# A nanobody against a winged helix-turn-helix protein, substitution by substitution

A lone tyrosine is the only aromatic residue in the patch of target examined here, which otherwise mixes charged and small greasy side chains across helices, loops and a strand. The target is a winged helix-turn-helix domain-containing protein from Gammaproteobacteria, and the binder is a nanobody. All structures and binding effects described here come from computation, not laboratory measurement.

Target sequence: MKILLVEDDAMLGASLKAALEKDYHTVDWENRGDKVNQRLPGGAYDLLILDLGLPGKDGMSILTEARRAGQVLPVLILTARDSLDDRVRGLDAGADDYLLKPFDLEELSARIRALGRRRTTQAATTLSHGALSLEPATGIVRFAGKAISLSRREFMLLEVLVKRPGQIFTRQQLEESLYGWDDDIGSNTVEVHVHHLRKKLDNRVITTVRGLGYRLGDAL

Starting nanobody: EVQLQASGGGLVQPGGSLRLSCAASGITSTLRRMSWYRQAPGKQREVVATITSGGLTLYQDSVEGRFTISRDMAKNTVYLQMNSLKPEDTAVYFCNAYSGGPDPKEYWGQGTQVTVSS

Folding the sequences together gives this model.
């Protein structure tokens, strides 16, 4: 998933970003509240993780305004406040779940997976298409029963395609799914990842649709 | 117009049980959450239990394990099962609902008195 992480604590924010990226998410980390609502339009993110204790714009106000503007993406709030009244106010502002600080990264990951399932047509722990199977939680890939080692970006690209078989993704859509604003693409283009996937799996795993982009191959 | 009708209050001995009901009428869309609040004499109104449209339930610490909030989606009705009642649970209990969305509305029902006394 592409996640907007809003956390002003530098150590916690860096730890959360690293942990989420290890779980094969693309993360944009914002440390200021006043910029959040300018980043949400256009369906840029699949999940908002919002710390309520931000400098600048109040976290409750951020969420209320996003919902008033029609944003429907899942929102997980992070809070040190444990009263039921505070949690109800967060839910009324538009949160879908909350996580009380301090928290375990495994608990964070489980809640994110649950919220991600609400956004997709596939909720299974294993994604399958023909001879191909992927386990997003572990990064395990199998093709024709054999375990295949993929890079992080290769796995993420393949996952995007397998989640929506038959959908054509433009190069730009794939780049936006794979890379956050802090990432330097350099020579690691979508075309390079497609080449490596074809070499590691099968030439037919990904179909190039001339002039449009890429889709999951039919011949798996 | 959305209307909330609460019922089920009464007098009960310590350790007893009551079940509150709140029926919502005039609903044109799914309510984002429904809650039970209570107000004891001389105290501020406080939320006791909450259930969301997605099925998440939350409880005040003082009632967790003793109270259970539930709903019947077909009837647009929320329930509060109150077990192991204590004198400190004595209050007027209010049903509350929140519509969410771009023009959010909050609705309050009539209070129902719960009294826990020997």

Numbering runs sequentially along each chain rather than following an antibody scheme. Substitutions always belong to the binder, and each mutant is built on the best design so far, called the reference.

## G54W

Binder Gly54 lies in CDR2, the second binding loop. It has no contacts to assign, because the starting design cannot be placed reliably on the target.

With G54W, predicted affinity improves greatly, and this mutant becomes the reference. Trp54 hydrogen-bonds to the backbone of target Asp96 and rests against that residue and Arg118. A broad ring with a hydrogen-bond donor probably supplies an anchor that glycine cannot.

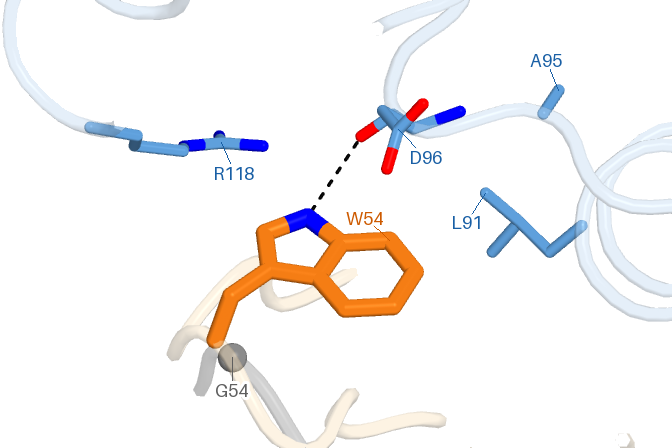
G54W near target Leu91, Ala95, Asp96 and Arg118, with the old side chain gray, the new one orange and target residues blue. In every panel, a dashed line is a polar contact in that particular model; the text counts only contacts that most of the models share.

## R32K/W54G

Binder Arg32, in CDR1, hydrogen-bonds to the backbone of target Leu91, Gly94 and Ala95 and lies against Gly94. It becomes lysine, while Trp54, the partner of target Asp96 and Arg118, reverts to glycine.

The model reports severely impaired binding, with no dependable placement, so the reference stays. Losing the tryptophan could explain this alone, leaving the effect of lysine unknown.

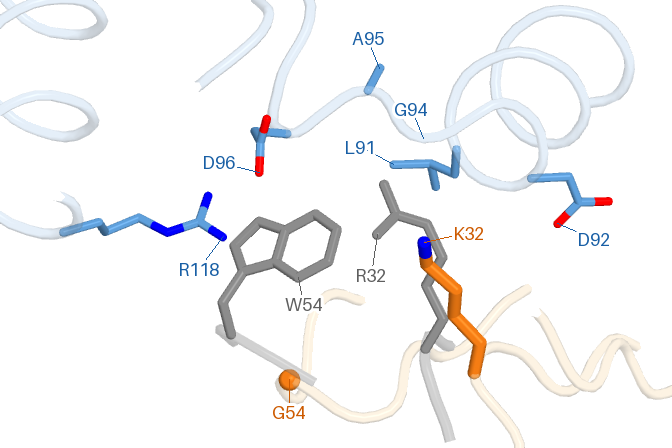
R32K/W54G with target Leu91, Asp92, Gly94, Ala95, Asp96 and Arg118.

## L58N/Y59I

Both positions are in CDR2. Binder Leu58 sits against target Leu84 and Tyr98, while Tyr59 only grazes target Leu84 and Arg87.

Introducing L58N/Y59I is predicted to lower binding, and the pair is dropped. Asn58 keeps Leu84 but loses target Tyr98, Ile59 just brushes Leu84, and binder Thr52 picks up target Leu91. The lost aromatic contact may matter, although the substitutions cannot be separated.

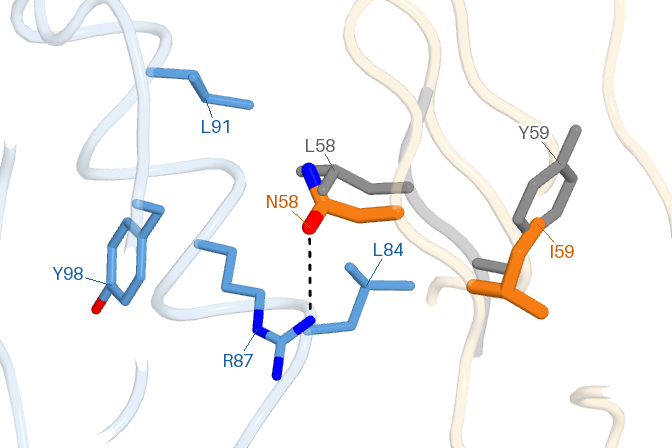
L58N/Y59I with target Leu84, Arg87, Leu91 and Tyr98.

## W54G/Y98F

Binder Trp54 again gives way to glycine, removing the ring that meets target Asp96 and Arg118. The binder's own Tyr98, which leans from CDR3 onto target Asp92, becomes phenylalanine.

For this mutant, predicted binding deteriorates, and the reference is unchanged. Gly54 makes no lasting contact, whereas Phe98 still meets Asp92, which points to the missing tryptophan as the likelier cause.

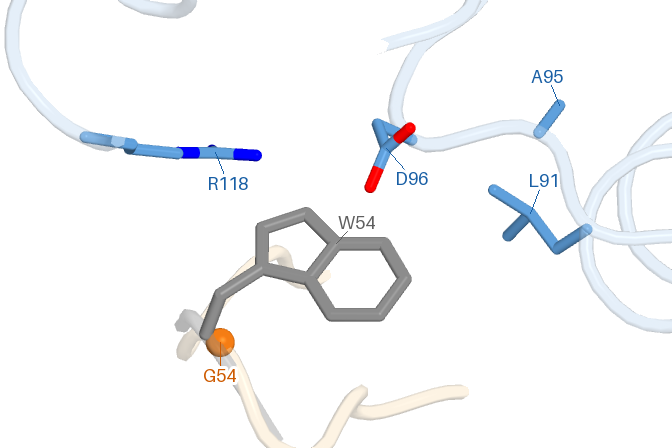
The W54G substitution with target Leu91, Ala95, Asp96 and Arg118.

## Y98F

Here the only change is to remove the hydroxyl from binder Tyr98, the neighbor of target Asp92.

Y98F leaves predicted affinity about as it is and is not adopted. Phe98 keeps the contact, so the ring seems sufficient. This supports attributing the previous loss to W54G.

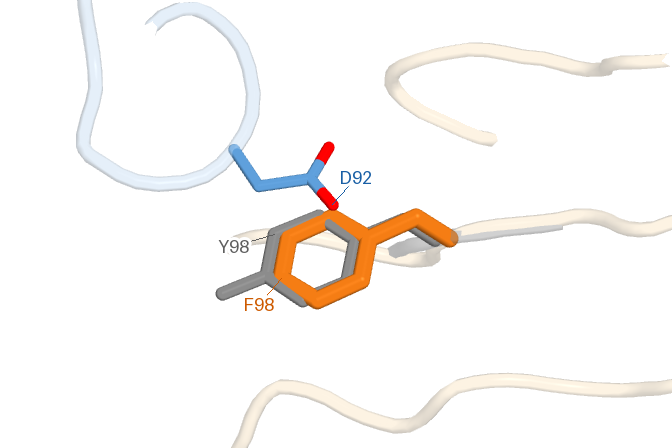
Y98F beside target Asp92.

## Y59L

Binder Tyr59, in glancing contact with target Leu84 and Arg87, becomes leucine.

Predicted affinity is essentially retained, and the reference keeps its tyrosine. Leu59 skims the same residues. The position appears peripheral, which hints that L58N was the costly half of L58N/Y59I.

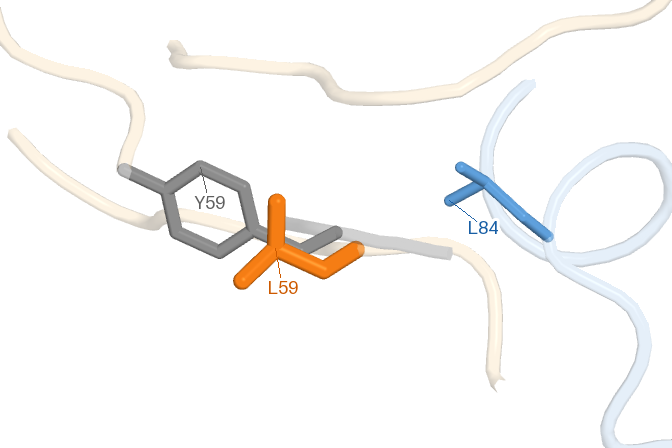
Y59L beside target Leu84.

## R33A

Binder Arg33, in CDR1, lies against target Val88 and forms a salt bridge with Asp92. Alanine trims it to a methyl group.

Modelled binding is greatly impaired, and R33A is discarded. No reliable complex emerges. Arginine probably suits this helix because its hydrocarbon stem can cover the valine while its charged tip pairs with the aspartate.

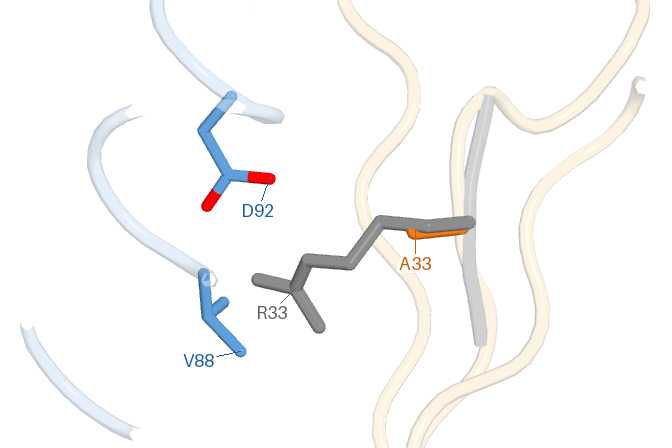
R33A, laid onto the earlier design's pose, with target Val88 and Asp92.

## R32Y

Tyrosine replaces binder Arg32, which bonds to the backbone of target Leu91, Gly94 and Ala95.

Introducing R32Y is expected to lower binding, so arginine stays. Tyr32 still hydrogen-bonds to the Leu91 and Ala95 backbone and rests on Leu91, as binder Thr52 now does too, but Gly94 is lost. A hydroxyl seems only a partial substitute for arginine's spread of donors.

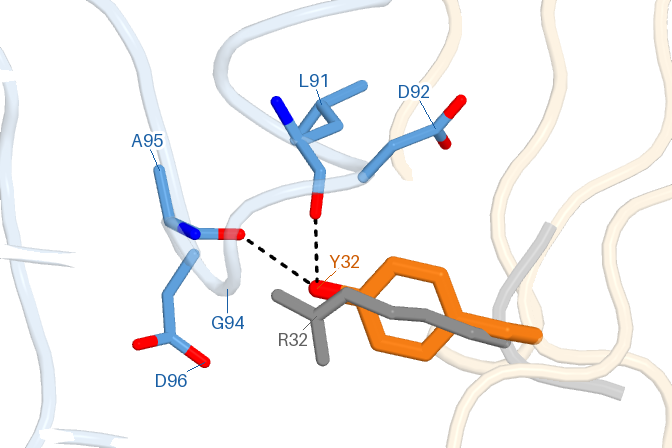
R32Y with target Leu91, Asp92, Gly94, Ala95 and Asp96.

## R32F

Binder Arg32, with the same bonds to the target's helix end and loop, now becomes phenylalanine.

For R32F, predicted binding deteriorates sharply, and the mutant is set aside. It has no trustworthy placement. Phenylalanine differs from tyrosine only by the hydroxyl, so the steeper fall suggests that this backbone needs a hydrogen-bonding partner.

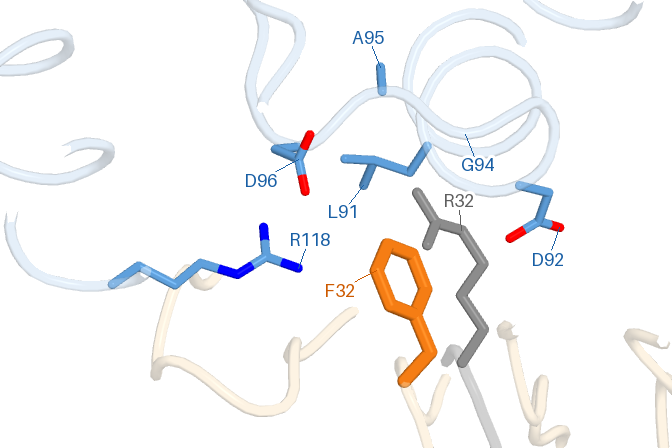
R32F with target Leu91, Asp92, Gly94, Ala95, Asp96 and Arg118.

## G100L/G101Y

Binder Gly100 and Gly101, in CDR3, make no persistent contact with the target. They become leucine and tyrosine.

The pair improves predicted affinity and enters the reference. Leu100 settles against target Arg67, and Tyr101 lightly touches Arg67 and Gln71. The added surface may help, as may a less flexible loop, but neither substitution can be credited individually.

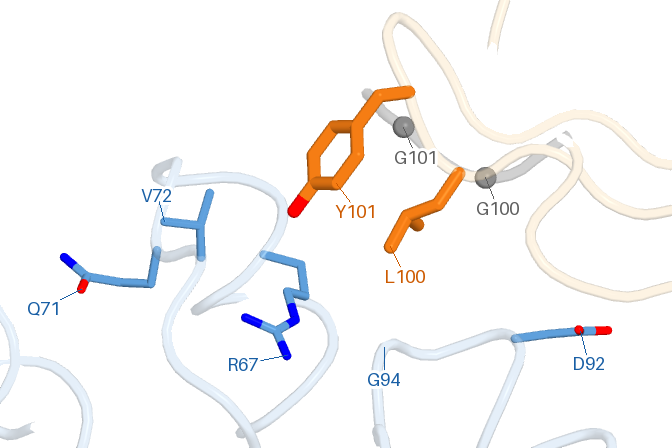
G100L/G101Y with target Arg67, Gln71, Val72, Asp92 and Gly94.

## R32M/T50N

In the new reference, binder Arg32 keeps its backbone bonds and forms a salt bridge with target Asp96, though it sits near the like charge of target Arg67. It becomes methionine, while CDR2 Thr50, which touches target Val88, becomes asparagine.

Predicted affinity is greatly diminished, and neither change is kept. The binder no longer docks convincingly. Methionine lacks arginine's charge and donors, which fits the phenylalanine result, but a more polar side chain beside Val88 could also contribute.

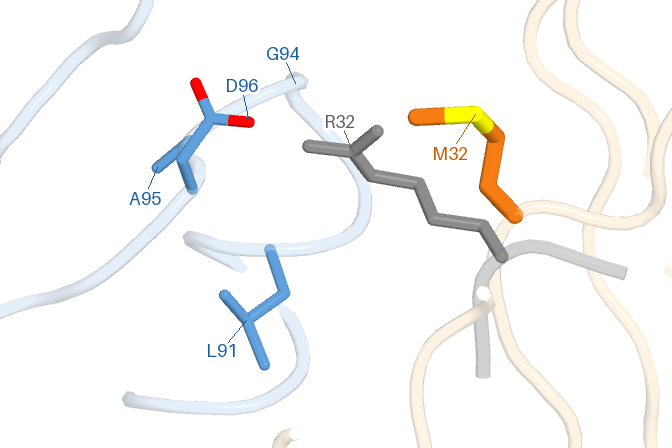
The R32M substitution with target Leu91, Gly94, Ala95 and Asp96.

## L58D

Binder Leu58, lying against target Leu84 and Tyr98, becomes the similarly shaped but negatively charged aspartate.

The model predicts improved binding, and L58D joins the reference. Asp58 keeps both contacts, adding a salt bridge with target Arg87 and a hydrogen bond to target Tyr98. Elsewhere, binder Arg33 nestles against target Asp92, Leu56 meets target Tyr98, and Tyr101 hydrogen-bonds to the target Arg67 backbone.

A greasy residue can thus hide a polar opportunity. The earlier asparagine, tested alongside Y59I, made neither new bond, suggesting that charge matters here.

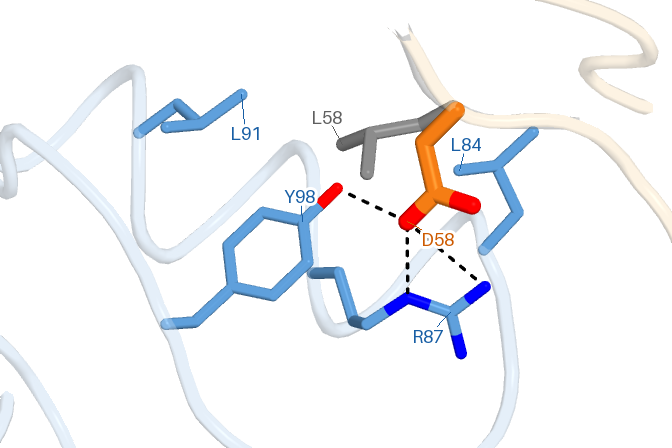
L58D with target Leu84, Arg87, Leu91 and Tyr98.

## T50I/D58E

Binder Thr50, beside target Val88, becomes isoleucine. Asp58, which engages target Leu84, Arg87 and Tyr98, lengthens to glutamate.

Introducing T50I/D58E lowers predicted binding, so the reference stands. Ile50 reaches both Leu84 and Val88. Glu58 keeps the salt bridge and lies against Arg87 and Tyr98, but loses Leu84 and the hydrogen bond to Tyr98. Binder Leu56 shifts from target Tyr98 to Leu91, which binder Thr52 no longer touches. Either larger side chain might be disturbing the fit of CDR2.

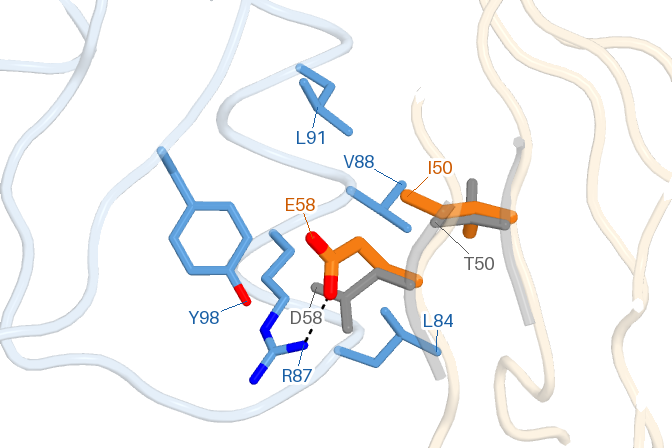
T50I/D58E with target Leu84, Arg87, Val88, Leu91 and Tyr98.

## T52G

Binder Thr52, in CDR2, rests on target Leu91. Glycine removes its side chain.

For T52G, modelled binding deteriorates greatly, and threonine stays. Gly52 has no stable contact. The lost contact alone hardly explains so large a fall, and glycine may also loosen the loop that presents Trp54.

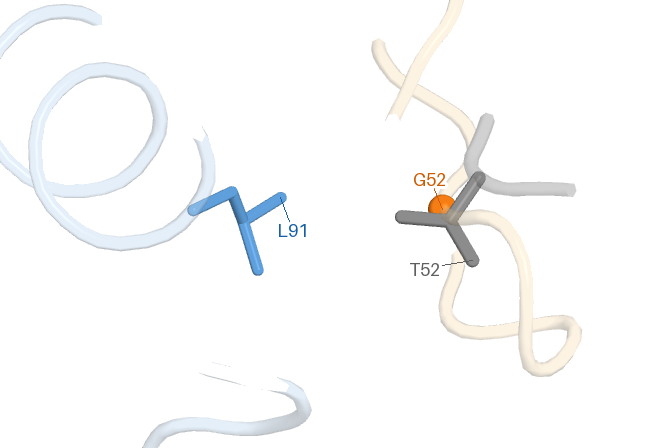
T52G beside target Leu91.

## Y98F on the updated reference

Binder Tyr98 still leans on target Asp92, and phenylalanine is tried again with the CDR3 substitutions and Asp58 present.

Y98F leaves predicted affinity roughly as it is and is not carried forward. Phe98 preserves the contact, so the hydroxyl looks dispensable in both backgrounds.

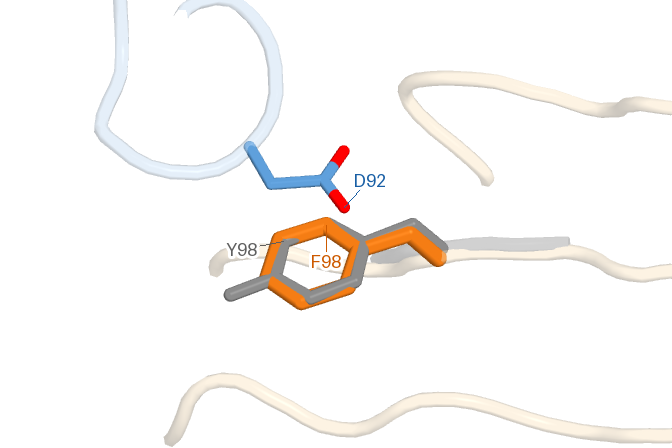
Y98F in the updated reference, beside target Asp92.

## The resulting design

The best design overall carries G54W, L58D, G100L and G101Y. Its interface is confidently modelled and its predicted binding far exceeds that of the start, though whether it really binds is unknown.

Final nanobody: EVQLQASGGGLVQPGGSLRLSCAASGITSTLRRMSWYRQAPGKQREVVATITSWGLTDYQDSVEGRFTISRDMAKNTVYLQMNSLKPEDTAVYFCNAYSLYPDPKEYWGQGTQVTVSS

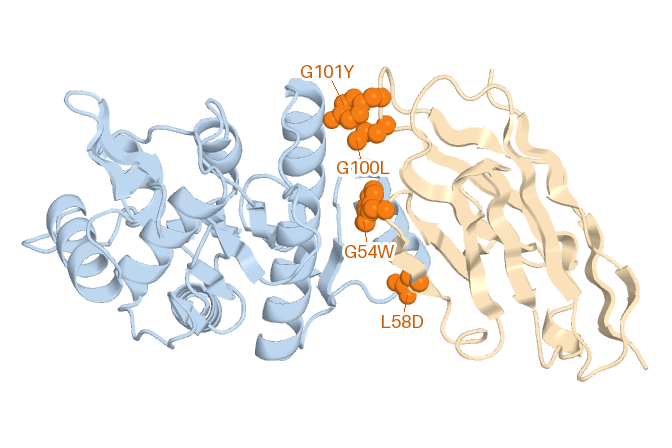
The whole final complex, with the target pale blue, the binder pale orange and side chains that differ from the start as orange spheres.

## What this target wants

The predictions favor arginine at binder position 32, bonding to the backbone of target Leu91, Gly94 and Ala95 and pairing with Asp96. They favor another at 33, spanning target Val88 and Asp92, and tryptophan at 54, against target Asp96 and Arg118.

Around these anchors, they favor a short acid at binder position 58 for target Arg87 and Tyr98, and threonines at 50 and 52 against target Val88 and Leu91. Leucine and tyrosine at 100 and 101 together extend the interface to target Arg67. Binder Val47, against target Leu84 and Asp85, and Leu56, against target Asp97 and Tyr98, also make contact but remain untested. Binder position 59 tolerates leucine, and 98 accepts either tyrosine or phenylalanine.

The predictions argue against stripping the side chains from binder positions 33, 52 or 54, replacing Arg32 with an aromatic residue, especially one that cannot donate a hydrogen bond, and enlarging 50 and 58 together.